# Tuning an antibody against a Lipomycetaceae protein

The starting design is an antibody Fv, a paired VH and VL, with no confidently predicted way of sitting on its target. That target is a Lipomycetaceae protein containing a "transcriptional activator of glycolytic enzymes" domain, and the sequence may cover just one domain. All structures and outcomes here are computed, with nothing measured in a lab.

Target: MDRATQSVDRFWEEWTVGINGSPSIEALNATFRASWRSEVAERKFYSQRLVLVRTIQYMVRTRHISHQEAVDELEKRRREENISLSRLCRLLKEEETKRTE

Starting design: VH: EVQLQESGPSLVKPSQTLSLTCSVTGDSVTSGDWSWIRKFPGNKLEYMGYITKRGSTYYHPSLKSRISITRDTSKNQHYLQLSSVTTEDTATYYCANYDLEYWGEGTLVTVSA VL: DIVLTQSPATLSVTPGDSVSLSCRASQSIYSYLHWYQQKSHESPRLLIKYATTSESGIPSRFSGSGSGTDFTLSINSVETEDFGMYFCQQSDAPPYTFGGGTKLEIK

Here is the predicted structure of the unmutated complex.
């Protein structure tokens, strides 16, 4: 996964389409399952970013919007709060936990 | 294994409310998101709407004034109600999960005087 | 609403032929395209999810490809049990929509 990704929309492109000629993360998961992420650091980074995918899917389902609209809302939040993508992931994880309690 | 089964009347008169029940086995109705789909004569499919595990609902805009999707957690069932039906609502009705991986057997509902 | 256009409307083939079914979306739906088979008097059966991922228990002769707006379901060496209707369905944006279907029939 690309560590230079700093925005929700670039992350979503990597996840669904692929970037720089690489397969999408979805395609890697379908073909190789977990084996394409054998290193500890890659698994940890993947796990951190997975909350974005879950949040986007949750927003689509509960707010009745497209995936692109959910991506745009999260990126708008990130820019308005002036936070990194990693910080956004941590905040979203906390919010997810509170929704399930 | 998740299994779904529709039940309800096969004939409904115009202007009445169509009411269908979906019975869920092999999973809890509160653990999934559940949907209704209908297939018109001529093989046209319509995703009518869904209810989430937290109870929020989405309805197709063309049905929004007439449709209700609800659930009863004690009976492990979810329901479709479609009010003010016309002959154009004649279709085979399916219940399914949100992702359409599991489908009921379908029930033909005819709207006729 | 996202319109899915399936072509051809009907495919007439002999068992053993290989075929490709097309689904085109009116806008990008990324990989949120799913393929279903429906035989007479049966419920739809999910074949391929997310454009390329085979559902568990689906014969390997079925495969999906494409992303964005253009998608293909391929059936290698059609078997007699494969005849019926095939639908694509998008889950990118509500209202979720289906294509008009392709009928696969014996020649």
């Amino acid at each position: 996964m690309d560590r230079a990704t700093q925005s929700v929309d670039r992350f979503w492109e990597e996840w669904t389409v692929g970037i720089n000629g690489s397969p999408s993360i979805e395609a890697l998961n379908a073909t190789f399952r977990a084996s394409w992420r054998s290193e500890v650091a890659e698994r940890k980074f993947y796990s951190q970013r997975l909350v974005l995918v879950r949040t986007i899917q949750y927003m689509v389902r509960t707010r009745h919007i497209s995936h692109q609209e959910a991506v745009d809302e999260l990126e708008k939040r990130r820019r308005e709060e002036n936070i990194s993508l990693s910080r956004l992931c941590r905040l979203l994880k906390e919010e997810e936990t509170k929704r399930t309690e | 294994e998740v299994q779904l089964q529709e039940s309800g009347p096969s004939l409904v008169k115009p202007s009445q409310t169509l009411s269908l029940t979906c019975s869920v086995t092999g999973d809890s109705v509160t653990s999934g998101d559940w949907s209704w789909i209908r297939k018109f004569p001529g093989n046209k499919l319509e995703y009518m709407g869904y209810i989430t595990k937290r109870g929020s609902t989405y309805y197709h805009p063309s049905l929004k004034s007439r449709i209700s999707i609800t659930r009863d957690t004690s009976k492990n069932q979810h329901y479709l109600q479609l009010s003010s039906v016309t002959t154009e609502d004649t279709a085979t009705y399916y219940c399914a999960n949100y992702d359409l991986e599991y489908w009921g057997e379908g029930t033909l509902v005819t709207v006729s005087a | 609403d996202i319109v899915l256009t399936q072509s051809p409307a009907t495919l007439s083939v002999t068992p053993g032929d290989s075929v490709s079914l097309s689904c085109r979306a009116s806008q990008s739906i990324y990989s949120y395209l799913h393929w279903y088979q429906q035989k007479s008097h049966e419920s739809p059966r999910l074949l391929i999810k997310y454009a390329t991922t085979s559902e568990s228990g689906i014969p390997s002769r079925f495969s999906g490809s494409g992303s964005g707006t253009d998608f293909t379901l391929s059936i290698n060496s059609v078997e007699t049990e494969d005849f019926g209707m095939y639908f694509c369905q998008q889950s990118d944006a509500p209202p979720y929509t289906f294509g008009g279907g392709t009928k696969l029939e014996i020649k």

Numbering runs sequentially along each chain. Binder residues are marked VH or VL, and unmarked residues belong to the target. Each step modifies the best design so far, and only improvements carry forward.

## 1. VL Asp92Glu

VL Asp92, in CDR-L3, has no dependable contacts to describe. Does glutamate make a better predicted binder?

Result: Yes, and it is kept. A pose emerges in which VL Glu92 packs against target His67 and hydrogen-bonds with it and with the Gln68 backbone. These bonds plausibly anchor the loop.

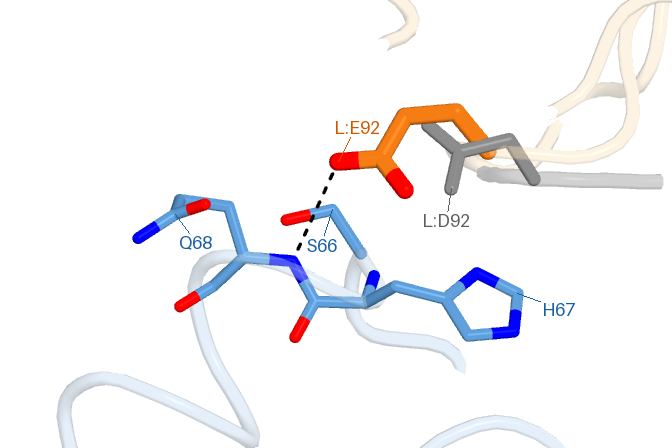
VL Asp92Glu near Ser66, His67 and Gln68, with the old side chain gray, the new one orange and target residues blue. Each close-up shows one of several predicted models, with close polar atoms joined by dashes; the text follows the consensus of the predictions, so the two can differ.

## 2. VL Tyr50Phe

VL Tyr50, in CDR-L2, rests against target Glu26. What is removing its hydroxyl likely to do to binding?

Result: Likely nothing. Phenylalanine keeps the contact, suggesting the hydroxyl is dispensable.

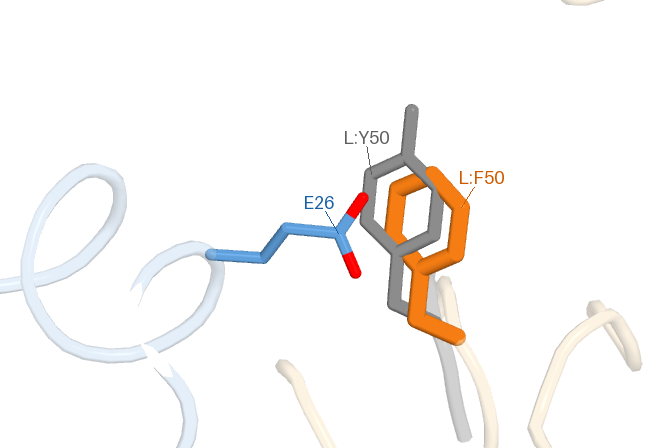
VL Tyr50Phe beside Glu26.

## 3. VH Arg54Lys

VH Arg54, in CDR-H2, grazes target Tyr58, Arg99 and Thr100. What happens with lysine?

Result: Predicted binding is roughly unchanged. Lysine makes no lasting contact, so this position probably contributes little.

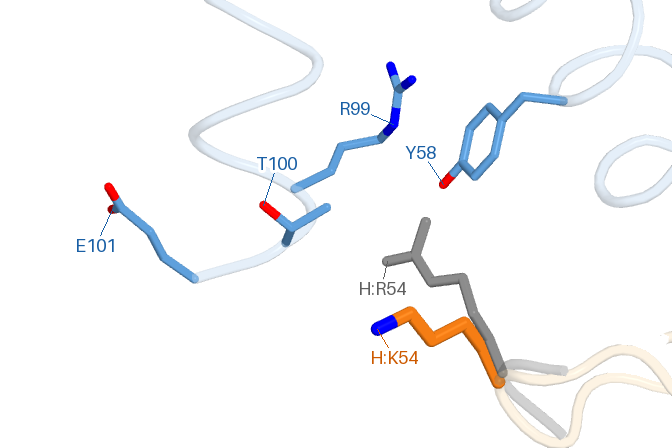
VH Arg54Lys near target Tyr58, Arg99 and Thr100.

## 4. VH Ser56His + VH Tyr58Met

In CDR-H2, VH Ser56 brushes target Thr62 and His64, while VH Tyr58 packs against His64. Should this pair raise or lower binding?

Result: Lower it, most likely. Methionine still meets His64, but the new histidine finds no steady partner. The VH Thr57 backbone bond to His64 disappears, as do two CDR-L1 contacts with Thr16. Either mutation could be responsible.

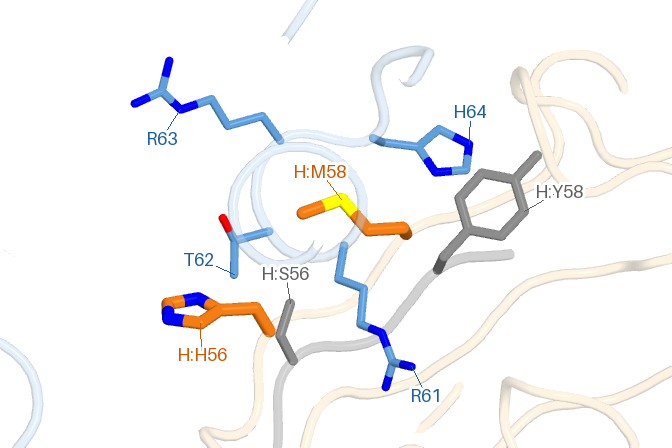
VH Ser56His + VH Tyr58Met near Thr62 and His64.

## 5. VL Ser31Asn

VL Ser31, in CDR-L1, hydrogen-bonds to the target's Thr16 backbone. What is the verdict on asparagine?

Result: Favorable, with stronger predicted binding, so it stays. Asparagine keeps that bond, packs against Thr16 and adds a hydrogen bond to Glu26. VL Tyr30 gains contact with Trp12, although three neighboring contacts lapse. The longer amide may help by bridging two target residues.

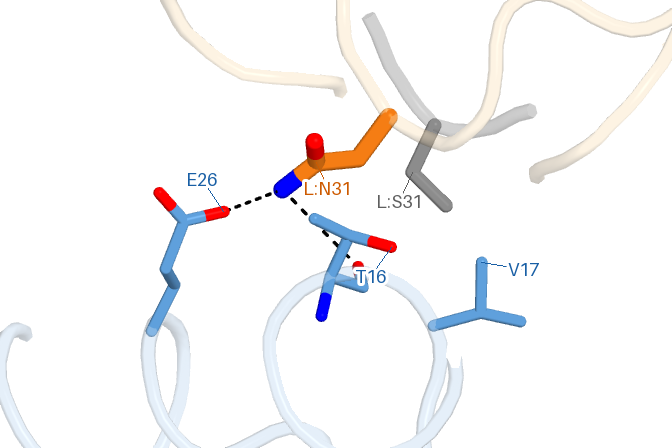
VL Ser31Asn near Thr16, Val17 and Glu26.

## 6. VL Ala93Gly

VL Ala93, in CDR-L3, lies against target Ser66. Is the glycine version a better predicted binder?

Result: No, they are on par. Glycine hardly reaches Ser66, so the lost methyl group seems to matter little.

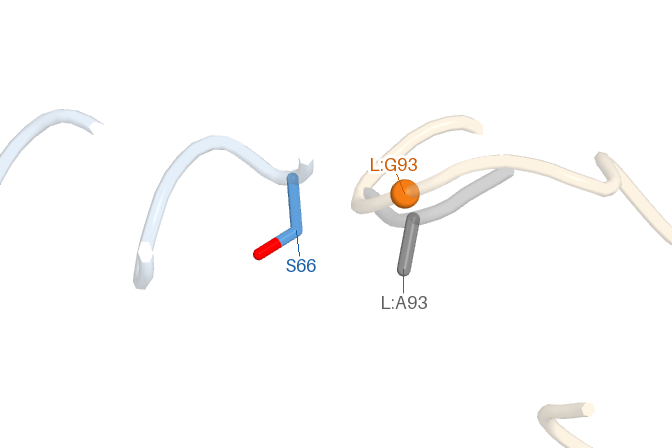
VL Ala93Gly beside Ser66.

## 7. VL Tyr30Asn

VL Tyr30, in CDR-L1, packs against target Trp12, Val17 and Gln68. What is asparagine likely to do?

Result: Likely nothing. It trades that packing for a hydrogen bond to Thr16. At His67, the VL Ser91 backbone gains a bond and VL Glu92 loses one. The gains may offset the losses.

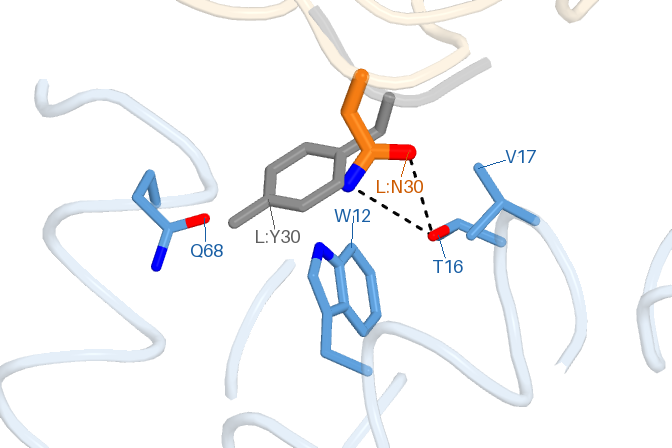
VL Tyr30Asn near Trp12, Thr16, Val17 and Gln68.

## 8. VL Glu92Asn

VL Glu92 packs against target His67 and bonds with His67 and Gln68. What happens with a shorter, neutral amide?

Result: Predicted binding stays about level. Asparagine retains most bonds to His67, while VL Tyr30 picks up contact with His67 and a bond to Gln68. Neither glutamate's charge nor its length appears essential in this design.

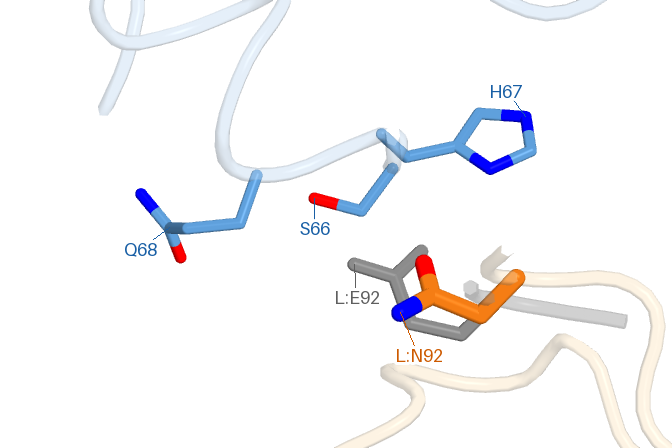
VL Glu92Asn near Ser66, His67 and Gln68.

## 9. VL Thr53Ser

VL Thr53, in CDR-L2, touches target Ala30. Would serine be expected to raise or lower binding?

Result: Neither. The contact fades without threonine's methyl group, but it is probably too minor to matter.

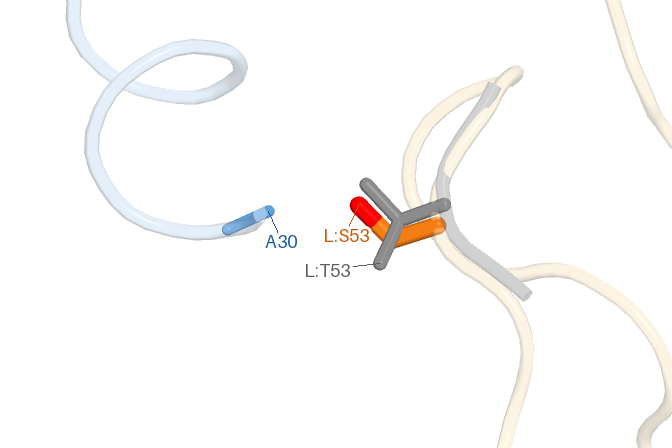
VL Thr53Ser beside Ala30.

## 10. VL Asn31Thr + VL Ser91Thr

VL Asn31 links target Thr16 and Glu26, and VL Ser91, in CDR-L3, skims His67. What is the verdict on two threonines?

Result: Unfavorable, with much weaker predicted binding. VL Thr31 holds Glu26 but loses Thr16, and VL Thr91 still only skims His67. VL Tyr30 stops packing on Val17 and Gln68, despite a new bond to Gln68. Either branched side chain might be disturbing the loops.

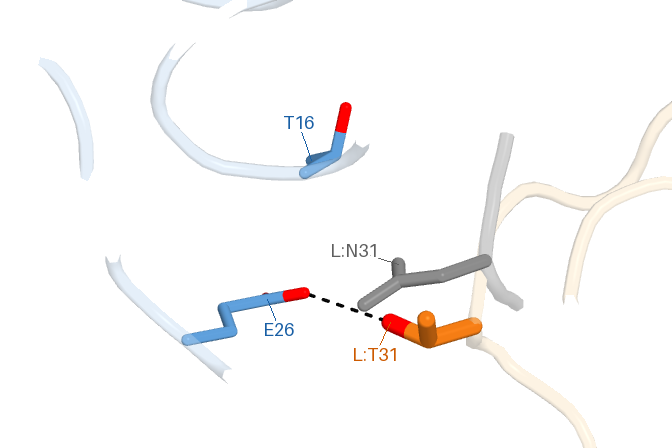
VL Asn31Thr near Thr16 and Glu26.

## 11. VH Asp33Glu + VL Ala93Tyr

VH Asp33, in CDR-H1, forms a salt bridge with target Arg61, and VL Ala93 touches Ser66. Does enlarging both make a better predicted binder?

Result: No, a much poorer one. Both contacts survive, but CDR-L1 loses packing on Trp12, Thr16 and Val17. Extra bulk at either position may shift the antibody.

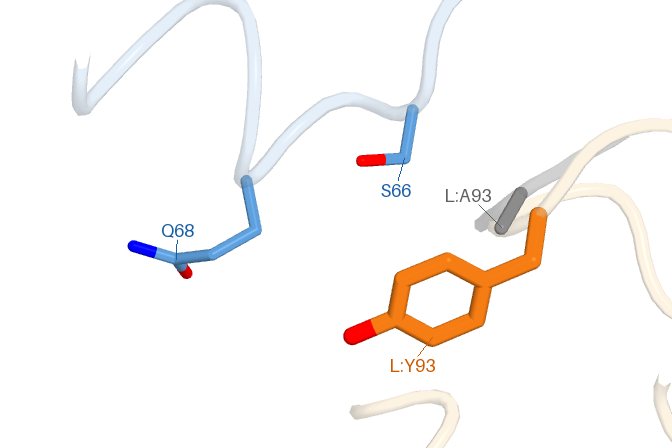
VL Ala93Tyr near Ser66 and Gln68.

## 12. VH Tyr58Ser + VL Asn31Met

VH Tyr58 packs against target His64, while VL Asn31 bonds to Thr16 and Glu26. What is this pair likely to do to binding?

Result: Likely diminish it greatly. Both replacements touch the same partners, but methionine forms neither hydrogen bond, and packing on Trp12, Val17 and Ala30 is lost. The missing amide, the missing ring or both could be the cause.

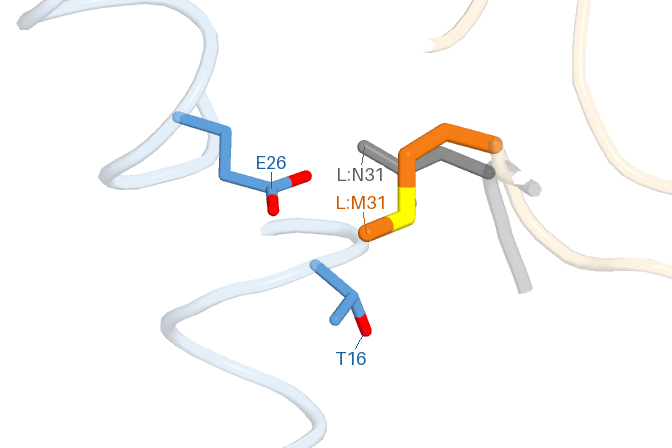
VL Asn31Met near Thr16 and Glu26.

## 13. VH Tyr98Asn + VL Asn31Ile

VH Tyr98, in CDR-H3, packs against target Arg61, and VL Asn31 spans Thr16 and Glu26. What happens when both change?

Result: Predicted binding gets far weaker, and no reliable pose remains. The pair removes a ring beside arginine and a hydrogen-bonding amide, and their effects cannot be separated.

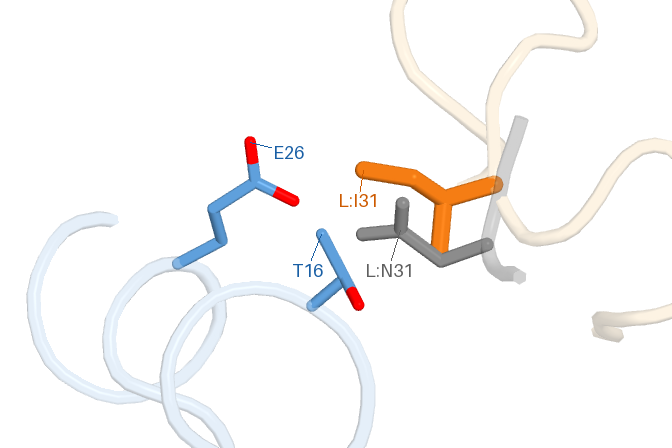
VL Asn31Ile near Thr16 and Glu26.

## 14. VH Tyr98Trp

VH Tyr98 lies against target Arg61. Should a larger ring raise or lower binding?

Result: Lower it, most likely. Tryptophan keeps that contact, yet VL Tyr30 loses Trp12 and Val17. The bulkier ring may tilt the antibody away from that patch.

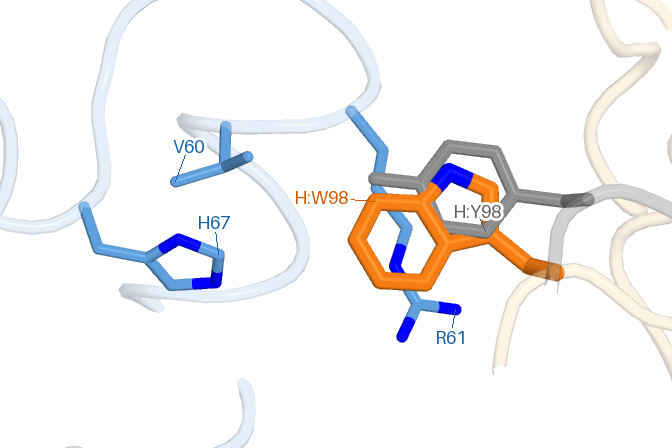
VH Tyr98Trp near Val60, Arg61 and His67.

## 15. VH Tyr50Arg + VL Asn31Asp

VH Tyr50, in CDR-H2, packs against target Arg61 and His64 and bonds to the Arg61 backbone. VL Asn31 bonds to Thr16 and Glu26. What is the verdict on adding these charges?

Result: Unfavorable, with far weaker predicted binding and no trustworthy pose. Repulsion is plausible at either site, since arginine would face Arg61 and aspartate would face Glu26.

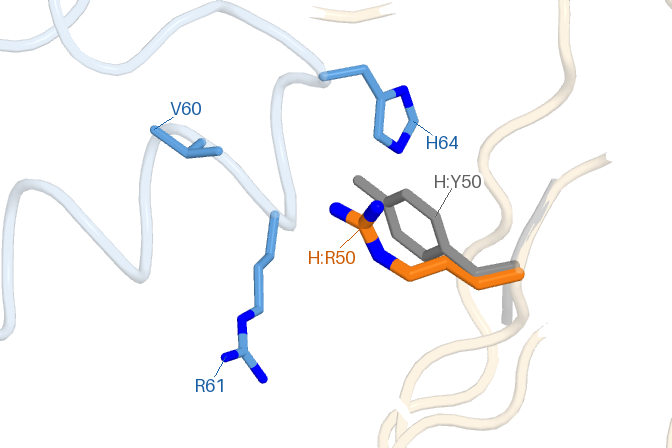
VH Tyr50Arg laid onto the earlier design's pose, near Val60, Arg61 and His64.

## 16. VL Pro94Leu

VL Pro94, in CDR-L3, nestles against target His64 and Ile65. Is the leucine version a better predicted binder?

Result: No, it is far poorer, and the pose becomes uncertain. Proline's compact, rigid ring probably both fits this spot and shapes the loop that meets His67.

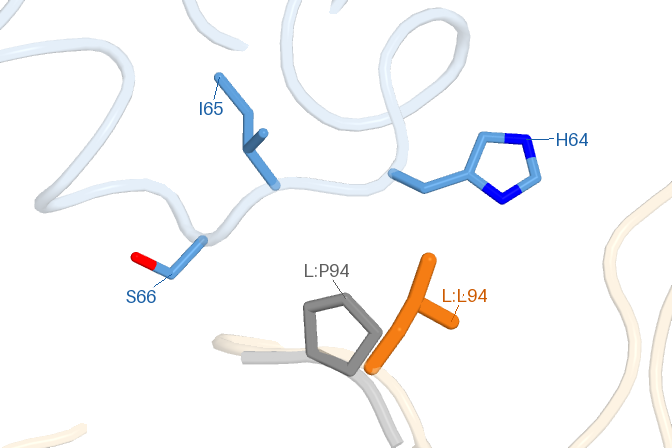
VL Pro94Leu near His64, Ile65 and Ser66.

## 17. VL Glu92Tyr

VL Glu92 makes hydrogen bonds with target His67 and Gln68. What is tyrosine likely to do to binding?

Result: Likely diminish it sharply. The ring packs along Ser66, His67 and Gln68, but most bonds to His67 vanish, including the backbone-to-backbone one. VL Tyr30 also loses packing on Trp12 and Gln68. Glutamate and asparagine both preserve the backbone pairing, so bulk may be prying it apart.

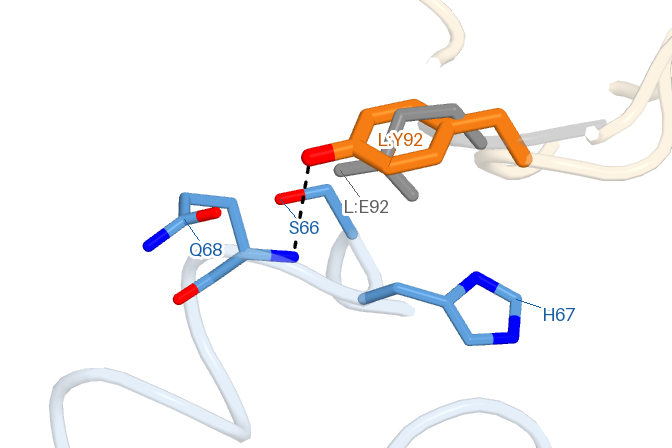
VL Glu92Tyr near Ser66, His67 and Gln68.

## 18. VL Tyr30Trp + VL Tyr32Gln

In CDR-L1, VL Tyr30 packs against target Trp12, Val17 and Gln68, and VL Tyr32 against Trp12 and His67. What happens when both change?

Result: Predicted binding improves, and the pair is kept. Tryptophan covers Trp12, Glu13, Thr16, Val17 and Gln68, also hydrogen-bonding to Gln68, while glutamine touches only His67. VL Tyr50 regains Glu26 and the VL Ser91 backbone bonds to His67, though VL Asn31 loses both its hydrogen bonds and VL Glu92 loses one. The smaller glutamine may make room for the broader ring, but neither mutation is tested alone.

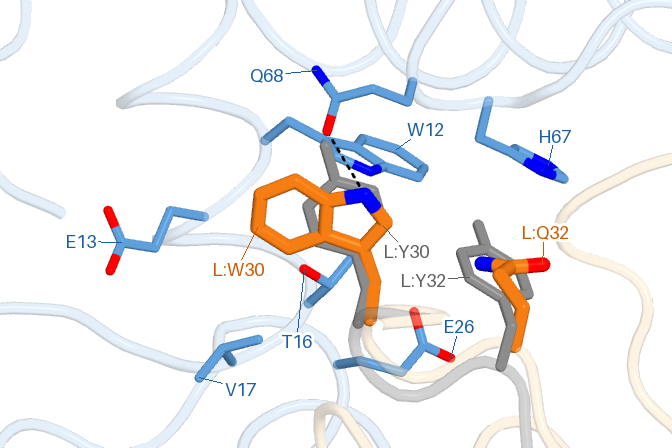
VL Tyr30Trp + VL Tyr32Gln near Trp12, Glu13, Thr16, Val17, His67 and Gln68.

## What this target wants from a binder

The best design overall carries VL Tyr30Trp + VL Ser31Asn + VL Tyr32Gln + VL Asp92Glu. It is predicted to bind far better than the start, with moderate confidence in its interface.

Final design: VH: EVQLQESGPSLVKPSQTLSLTCSVTGDSVTSGDWSWIRKFPGNKLEYMGYITKRGSTYYHPSLKSRISITRDTSKNQHYLQLSSVTTEDTATYYCANYDLEYWGEGTLVTVSA VL: DIVLTQSPATLSVTPGDSVSLSCRASQSIWNQLHWYQQKSHESPRLLIKYATTSESGIPSRFSGSGSGTDFTLSINSVETEDFGMYFCQQSEAPPYTFGGGTKLEIK

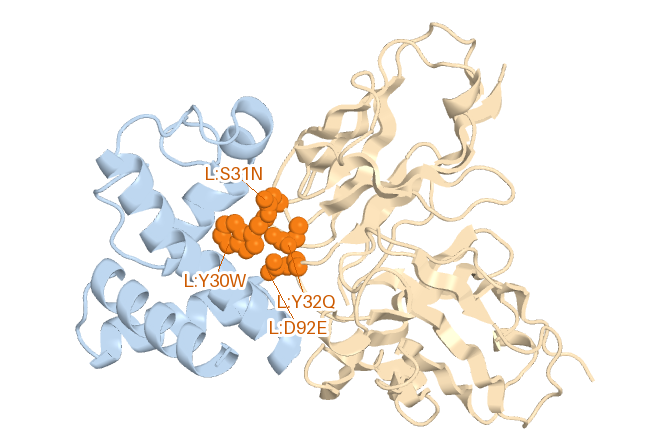
The final complex, with the target pale blue, the binder pale orange and side chains that differ from the start as orange spheres.

Along the target's His64 to Gln68 stretch, the predictions favor proline at VL 94 and a polar residue at VL 92 that preserves backbone pairing with His67. Glutamate and asparagine both serve there. VL 93 tolerates alanine or glycine, and VH Thr57 and VH Tyr58 help hold His64.

Around target Arg61, the modelled interface uses salt bridges from VH Asp33 and VH Asp99, plus the rings of VH Tyr50 and VH Tyr98.

On the helical patch from Trp12 to Val17, the predictions favor tryptophan at VL 30 together with glutamine at VL 32. Asparagine beats serine at VL 31, although its hydrogen bonds are absent from the final model. Every later replacement of it fares badly, but always alongside another mutation.

The predictions argue against tyrosine at VL 92, leucine at VL 94 and tryptophan at VH 98, and more tentatively against like charges facing Arg61 or Glu26. Conservative swaps at VH 54, VL 50 and VL 53 offer no predicted gain.